The starting design was a 91-residue helical minibinder set against an HD/PDEase domain-containing protein from Haliea sp.

Target sequence: MLQYFDRRDLMYLERVIRFACDAHIGQKRKYTNEPYVIHPMNVCKLLRQHYPDATRAMVYAAILHDTVEDTHVTLGDIADEFGYDVMELVEWLTDISVKSDGNRAKRKAIDRQHISEAPFEAQLIKVADIMDNTKDIVDNDENFAKVYLNEVRQTLDVMKPDVKEQELWCLTSQQIDDGMRRLV

Starting binder: MKEEKEKLAEELNRFVREIIPKIKKGISKEEFNKEIKKAYKLLKKLEDDEEFKEFVEEVEELLDFLEEIFKRNKPEILKLIGKMLEAYYSQ

A model of the two together, with the target as the first chain:
């Protein structure tokens, strides 16, 4: 039987993927030149693989997490299409610093504080985001990897205790440590 | 006969198991339309049988969904949707 094909879930999933694909149209991953939307799809996959209790809102927010940051999409657009629970998660996942706030270190500190105040669900999506971004960073850009791995280590360290207990956090923390060891 | 209808149902189940990997690999629009049309013809042979009612409804919903995503999306986006569907249902 087709017991794993709930049409309502498939319909909503196609909607959110199509929305993300349209939003990121023409954007490419820096090191691979693949369509940018592959990144949020990988984040969703990692979240579901390591946290199978992820809610529909968490799945959609993972797919949409960079749309406000990197495109013309607004939080209002997300609320209208997917509801306030999805919009609120994306809001937490959207950096709040601007260039006038200072140098990179100052801006990263502001955005790190923002995510440190986020609910469990948003922080766990952020962990999956870091996991996808750090998997190949040493191989792709060894010089930047030193900066980036230190930044995301700090982000992981400020997360809530119940997030730090999750498999996804532990695996991501180990991946960062392994990457730092390779750079020594 | 009932045996013939069970064979038709098995053929539809094979279509369901195979279509998502094909979408992931980049099935052409022409090949997809051919597969869907074939699946609907098989489904019609079962649609009036009460024993297969629930199965027919589930397959029809899946076929409707697959047609919608093919109409709306470019080939490269369809491959990404196929990857996500495979990951979603491999759990």

The binder's third and fourth helices lay across a helical face of the target that included Leu10, Leu13, Ile17 and Met41, while its first helix met the target's N-terminal loop at Leu2 and Phe5. All structures and binding effects here were computed and would need confirming by experiment. Each mutant was compared with the template, the best binder up to that point.

## Asp64Phe + Tyr88Gln

This mutant was predicted to leave the binder about as able to bind. In helix 3, Phe64 found no steady partner. In helix 4, Tyr88 had packed against the target's Leu13 and Arg48, with a backbone hydrogen bond to the latter; Gln88 only grazed them. That loss left the level outcome unexplained, and the template stood.

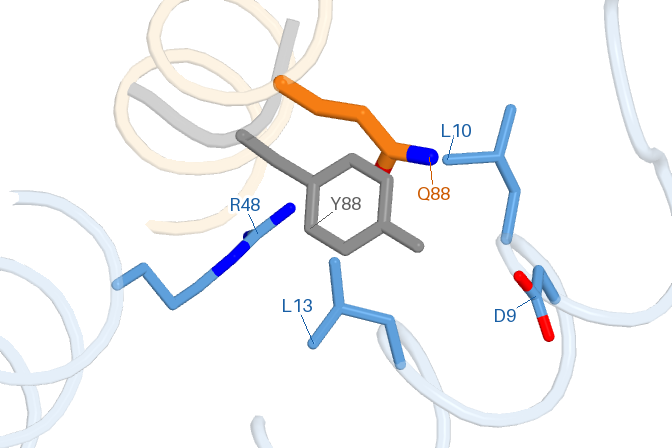
Tyr88Gln near the target's Leu13 and Arg48, with the old side chain gray, the new one orange and target residues blue. Throughout, dashed lines are the polar contacts of just the one model drawn; the description keeps to bonds found in a majority of the models.

## Glu58Ile + Met84Leu

Our model estimated that this pair diminished binding. Glu58, in helix 3, had lacked steady contacts, whereas Met84, in helix 4, had lain among the target's Leu13, Ile17, Met41, Cys44 and Ile63. The mutant could not be placed reliably, and neither mutation could be blamed alone.

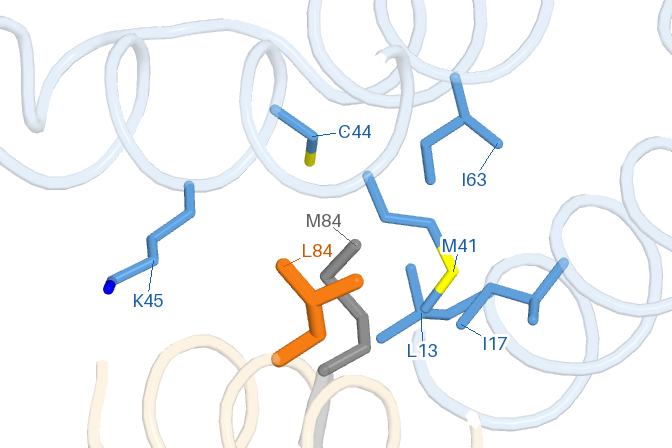
Met84Leu among the target's Leu13, Ile17, Met41 and Cys44.

## Ile77Val

With Ile77Val, the binder was predicted to hold about as tightly as the template. The pose shifted, and this helix 4 position traded the target's Cys21 for Pro35, Val37, Ile38 and Met41. Some contacts with the N-terminal loop lapsed, perhaps offsetting the gain. The mutation was not kept.

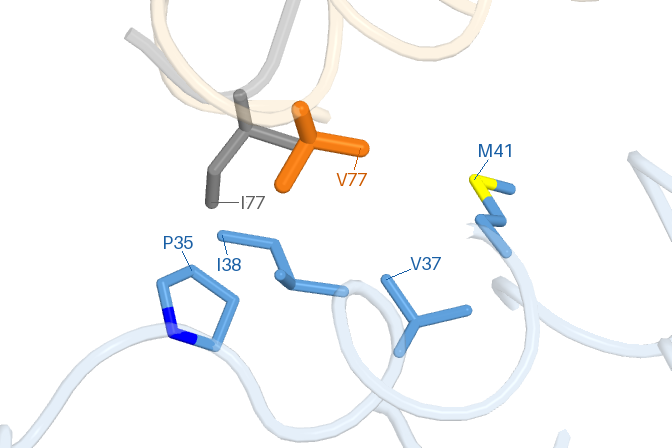
Ile77Val by the target's Pro35, Val37, Ile38 and Met41, with the old binder laid onto the new pose.

## Met84Arg + Leu85Tyr

With these mutations, binding was expected to decrease. No dependable pose emerged. Met84 had filled a hydrophobic patch and Leu85 had rested on the target's Leu10, so burying a charge or a larger ring there was plausibly costly.

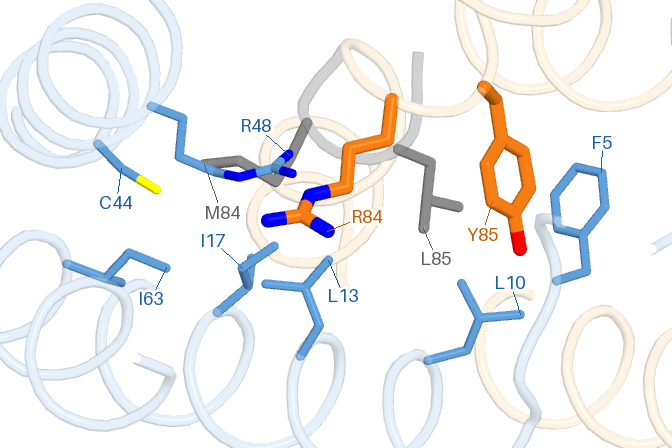
Met84Arg + Leu85Tyr near the target's Leu10, Leu13 and Ile17, with the mutant laid onto the earlier pose.

## Phe52His + Tyr89Phe

Under this pair, the modelled interaction was favored, and the mutant became the template. Loop position 52 had no steady contact before or after. In helix 4, Tyr89 had touched the target's Phe5 and Leu10; Phe89 touched Leu2 and Phe5. Shedding a hydroxyl may have suited these nonpolar neighbors, though neither mutation was tested alone.

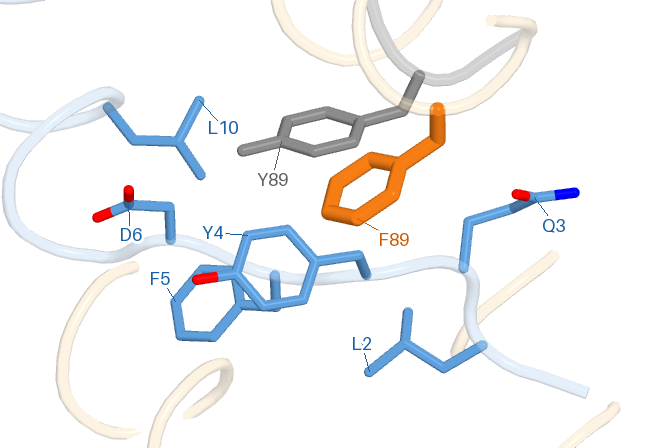
Tyr89Phe beside the target's Leu2, Phe5 and Leu10.

## Phe65Lys + Ala87Asn

This mutant was predicted to be less able to bind. In helix 3, Phe65 had covered the target's Arg7, Leu10 and Met11; Lys65 lost Leu10 and set a positive charge near Arg7. Asn87, in helix 4, gained contact with the target's Lys45. Losing the ring seemed the likelier cause, but was not isolated.

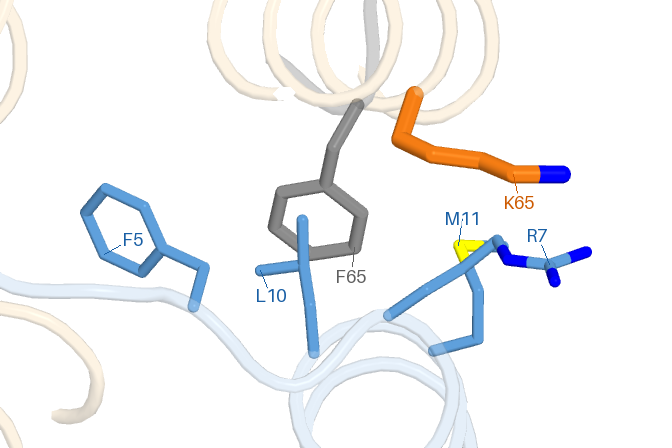
Phe65Lys beside the target's Arg7, Leu10 and Met11.

## Met84Leu

Our model estimated that Met84Leu alone weakened binding. Leucine kept the target's Leu13 and Ile17, lost Leu10, and added Met41, Cys44 and Ile63. The binder's Tyr88 lost its hydrogen bond to the backbone of the target's Asp6. Despite the added neighbors, branched leucine perhaps fitted less comfortably than flexible methionine.

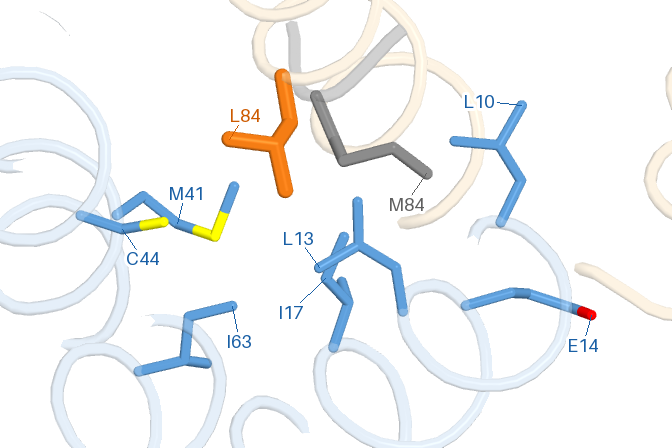
Met84Leu among the target's Leu10, Leu13, Ile17 and Met41.

## Glu61Tyr

The Glu61Tyr binder was predicted to grip more tightly and became the template. Both side chains, on helix 3, packed against the target's Phe5 and Arg7, but a ring probably offered them a broader surface. The binder's Asn13 also gained a hydrogen bond to the backbone of the target's Leu2.

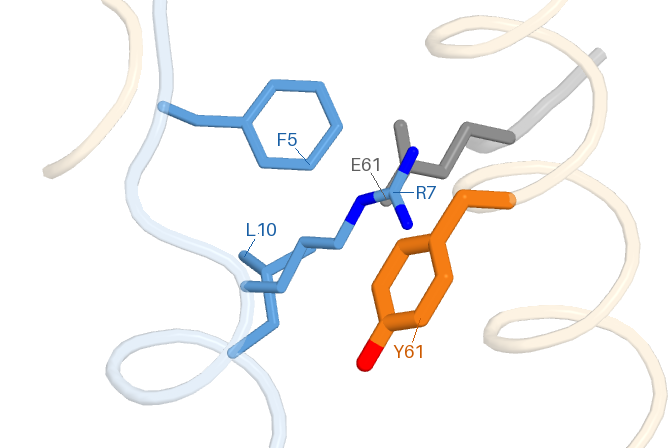
Glu61Tyr beside the target's Phe5 and Arg7.

## Leu80Ala

With Leu80Ala, binding was expected to increase greatly, and the mutation was carried forward. In helix 4, leucine had leaned on the target's Met41; alanine met Ile38 as the pose shifted. The binder's Glu58 gained a hydrogen bond to the backbone of the target's Phe5. Removing bulk apparently let the binder settle into a better position.

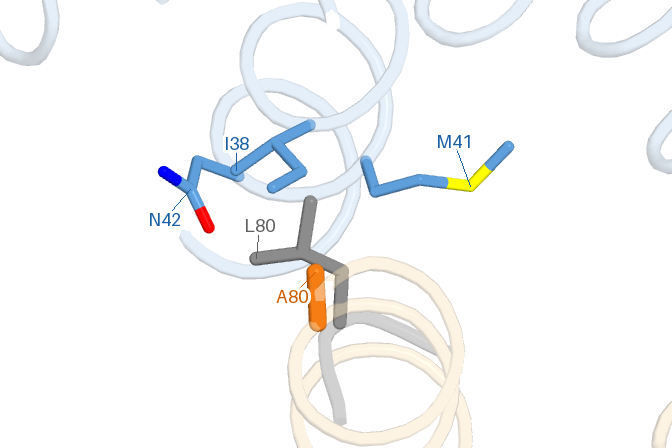
Leu80Ala near the target's Ile38 and Met41, with the old binder laid onto the new pose.

## Tyr61Gln

Under Tyr61Gln, the computed interaction was disfavored. Glutamine still touched the target's Arg7, but the binder's Glu58 lost its bond to the target's backbone. Like glutamate earlier, glutamine lacked a ring, which suggested that an aromatic face suited this arginine.

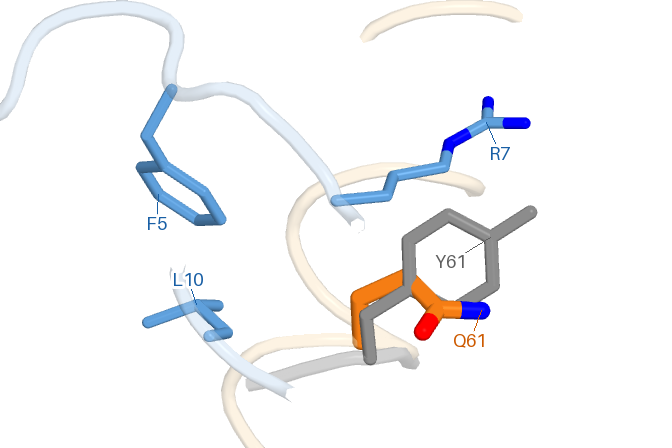
Tyr61Gln beside the target's Phe5 and Arg7.

## Phe55Tyr

This mutant was predicted to be about as able to bind and was not adopted. Either ring, on helix 3, packed against the target's Leu2, Gln3 and Tyr4, so the hydroxyl seemed tolerated without adding anything.

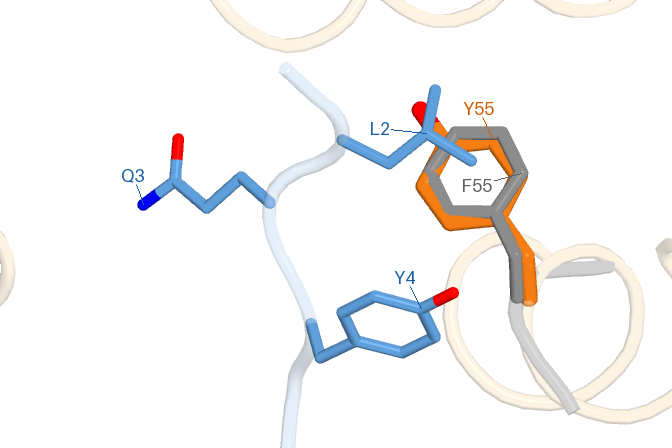
Phe55Tyr against the target's Leu2, Gln3 and Tyr4.

## Leu62Arg

Our model estimated that Leu62Arg sharply diminished binding. In helix 3, leucine had packed on the target's Phe5; arginine lay against Leu10 instead, and the binder's Glu58 also stopped packing on Phe5. A charge was probably unwelcome between these hydrophobic residues.

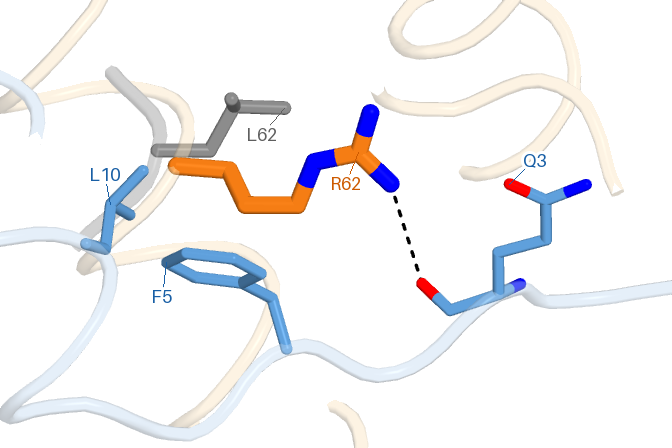
Leu62Arg near the target's Phe5 and Leu10.

## Glu76Met

With Glu76Met, the binder was predicted to hold far more loosely. In helix 4, glutamate had touched the target's Pro35 and Ile38; methionine touched Glu34 and Pro35. This small exchange hardly explained the drop, especially as the Ile38 contact had also lapsed with Phe55Tyr at no apparent cost.

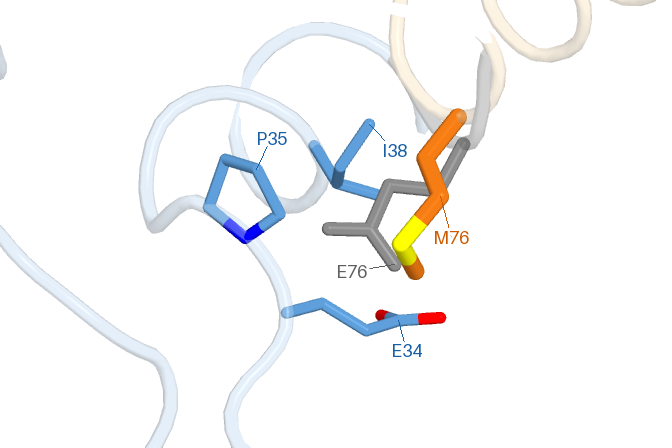
Glu76Met near the target's Glu34, Pro35 and Ile38.

## Ala9Ile + Ile20Leu

With this helix 1 pair, binding was expected to increase, and both mutations entered the template. Position 9 only brushed the target's Leu2 before and after, and position 20 had no steady contact. The binder's Leu85 newly reached the target's Leu13, hinting at an indirect effect that could be credited to neither mutation alone.

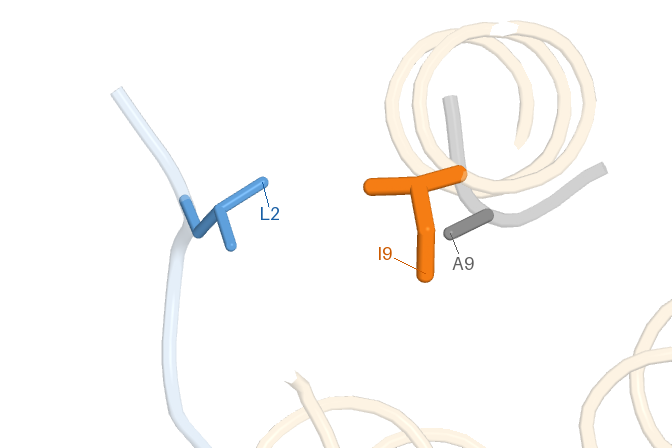
Ala9Ile near the target's Leu2.

## Glu58Phe

Under Glu58Phe, the modelled interaction was strongly disfavored. Glutamate had packed on the target's Tyr4 and Phe5 and hydrogen-bonded to the Phe5 backbone. Phenylalanine touched Leu2 and Phe5 but could not supply that bond, and the binder's Val16 and Leu62 lost Phe5. The ring may have unseated the loop.

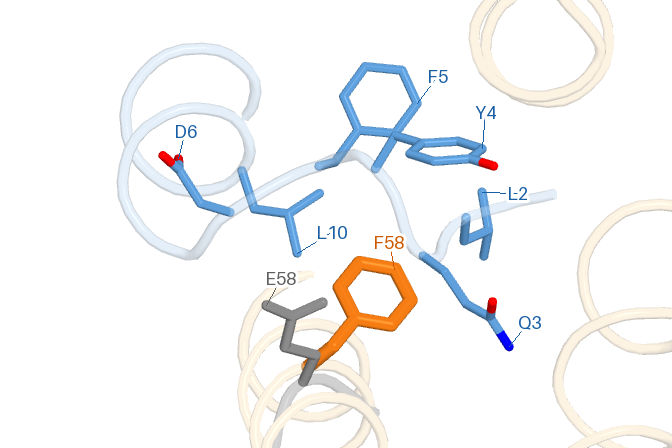
Glu58Phe beside the target's Leu2, Tyr4 and Phe5.

## Met84Leu

On this template, Met84Leu was predicted to leave the binder far less able to bind. Methionine had spanned the target's Ile17, Met41, Cys44 and Lys45; leucine kept only the last two. As before, side-chain shape seemed to matter beyond hydrophobicity.

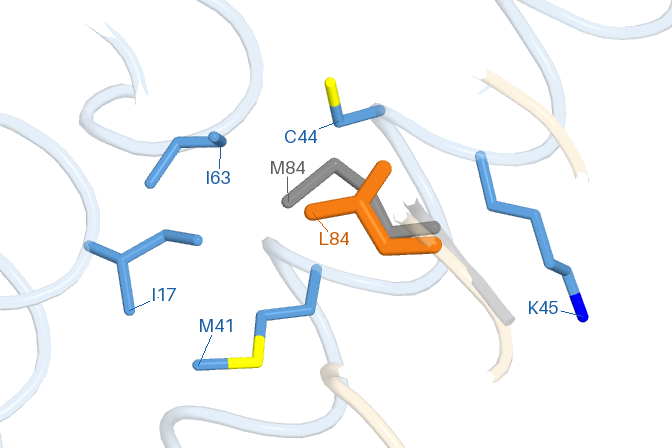
Met84Leu among the target's Ile17, Met41, Cys44 and Lys45.

## Ala87Val

Our model estimated that Ala87Val left binding essentially unchanged, and it was not kept. Valine retained the target's Lys45 and added Arg48 and Gln49, but extra nonpolar contact with these polar residues evidently offered little.

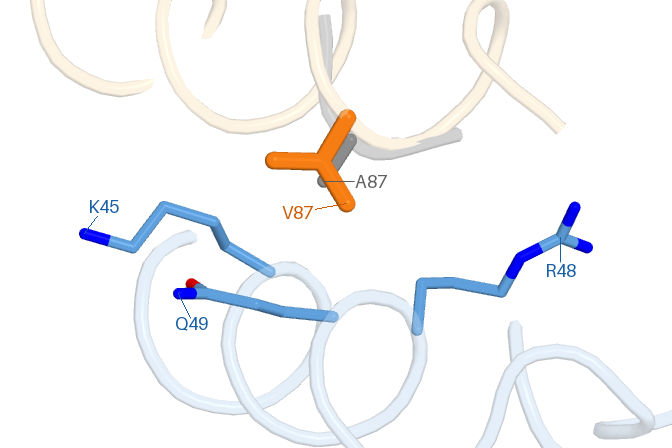
Ala87Val beside the target's Lys45, Arg48 and Gln49.

## What the predictions favored

The best design carried Ala9Ile + Ile20Leu + Phe52His + Glu61Tyr + Leu80Ala + Tyr89Phe. It was predicted to bind far better than the start, through a confidently modelled interface.

Final binder: MKEEKEKLIEELNRFVREILPKIKKGISKEEFNKEIKKAYKLLKKLEDDEEHKEFVEEVEYLLDFLEEIFKRNKPEILKAIGKMLEAYFSQ

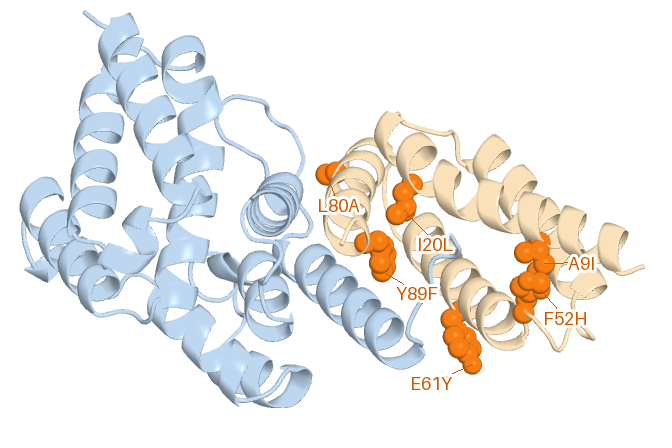
The final complex, with the target pale blue, the binder pale orange and side chains differing from the start as orange spheres.

At the target's N-terminal end, the predictions favored a binder with Glu58 bonding to the Phe5 backbone, nonpolar Leu62 against the Phe5 ring and aromatic Tyr61 against Arg7. Either phenylalanine or tyrosine served at binder position 55.

On the target's helical face, they favored flexible Met84 across Ile17, Met41 and Cys44, with small Ala80 and acidic Glu76 near Ile38. The binder's Phe65 and Phe89 covered the target's Leu10, although their individual worth was never isolated.

The predictions argued against charge amid the hydrophobic contacts, leucine at binder position 84, leucine's bulk at 80, and replacing Glu58 with a ring or Glu76 with methionine. Touching more target residues was not in itself rewarded.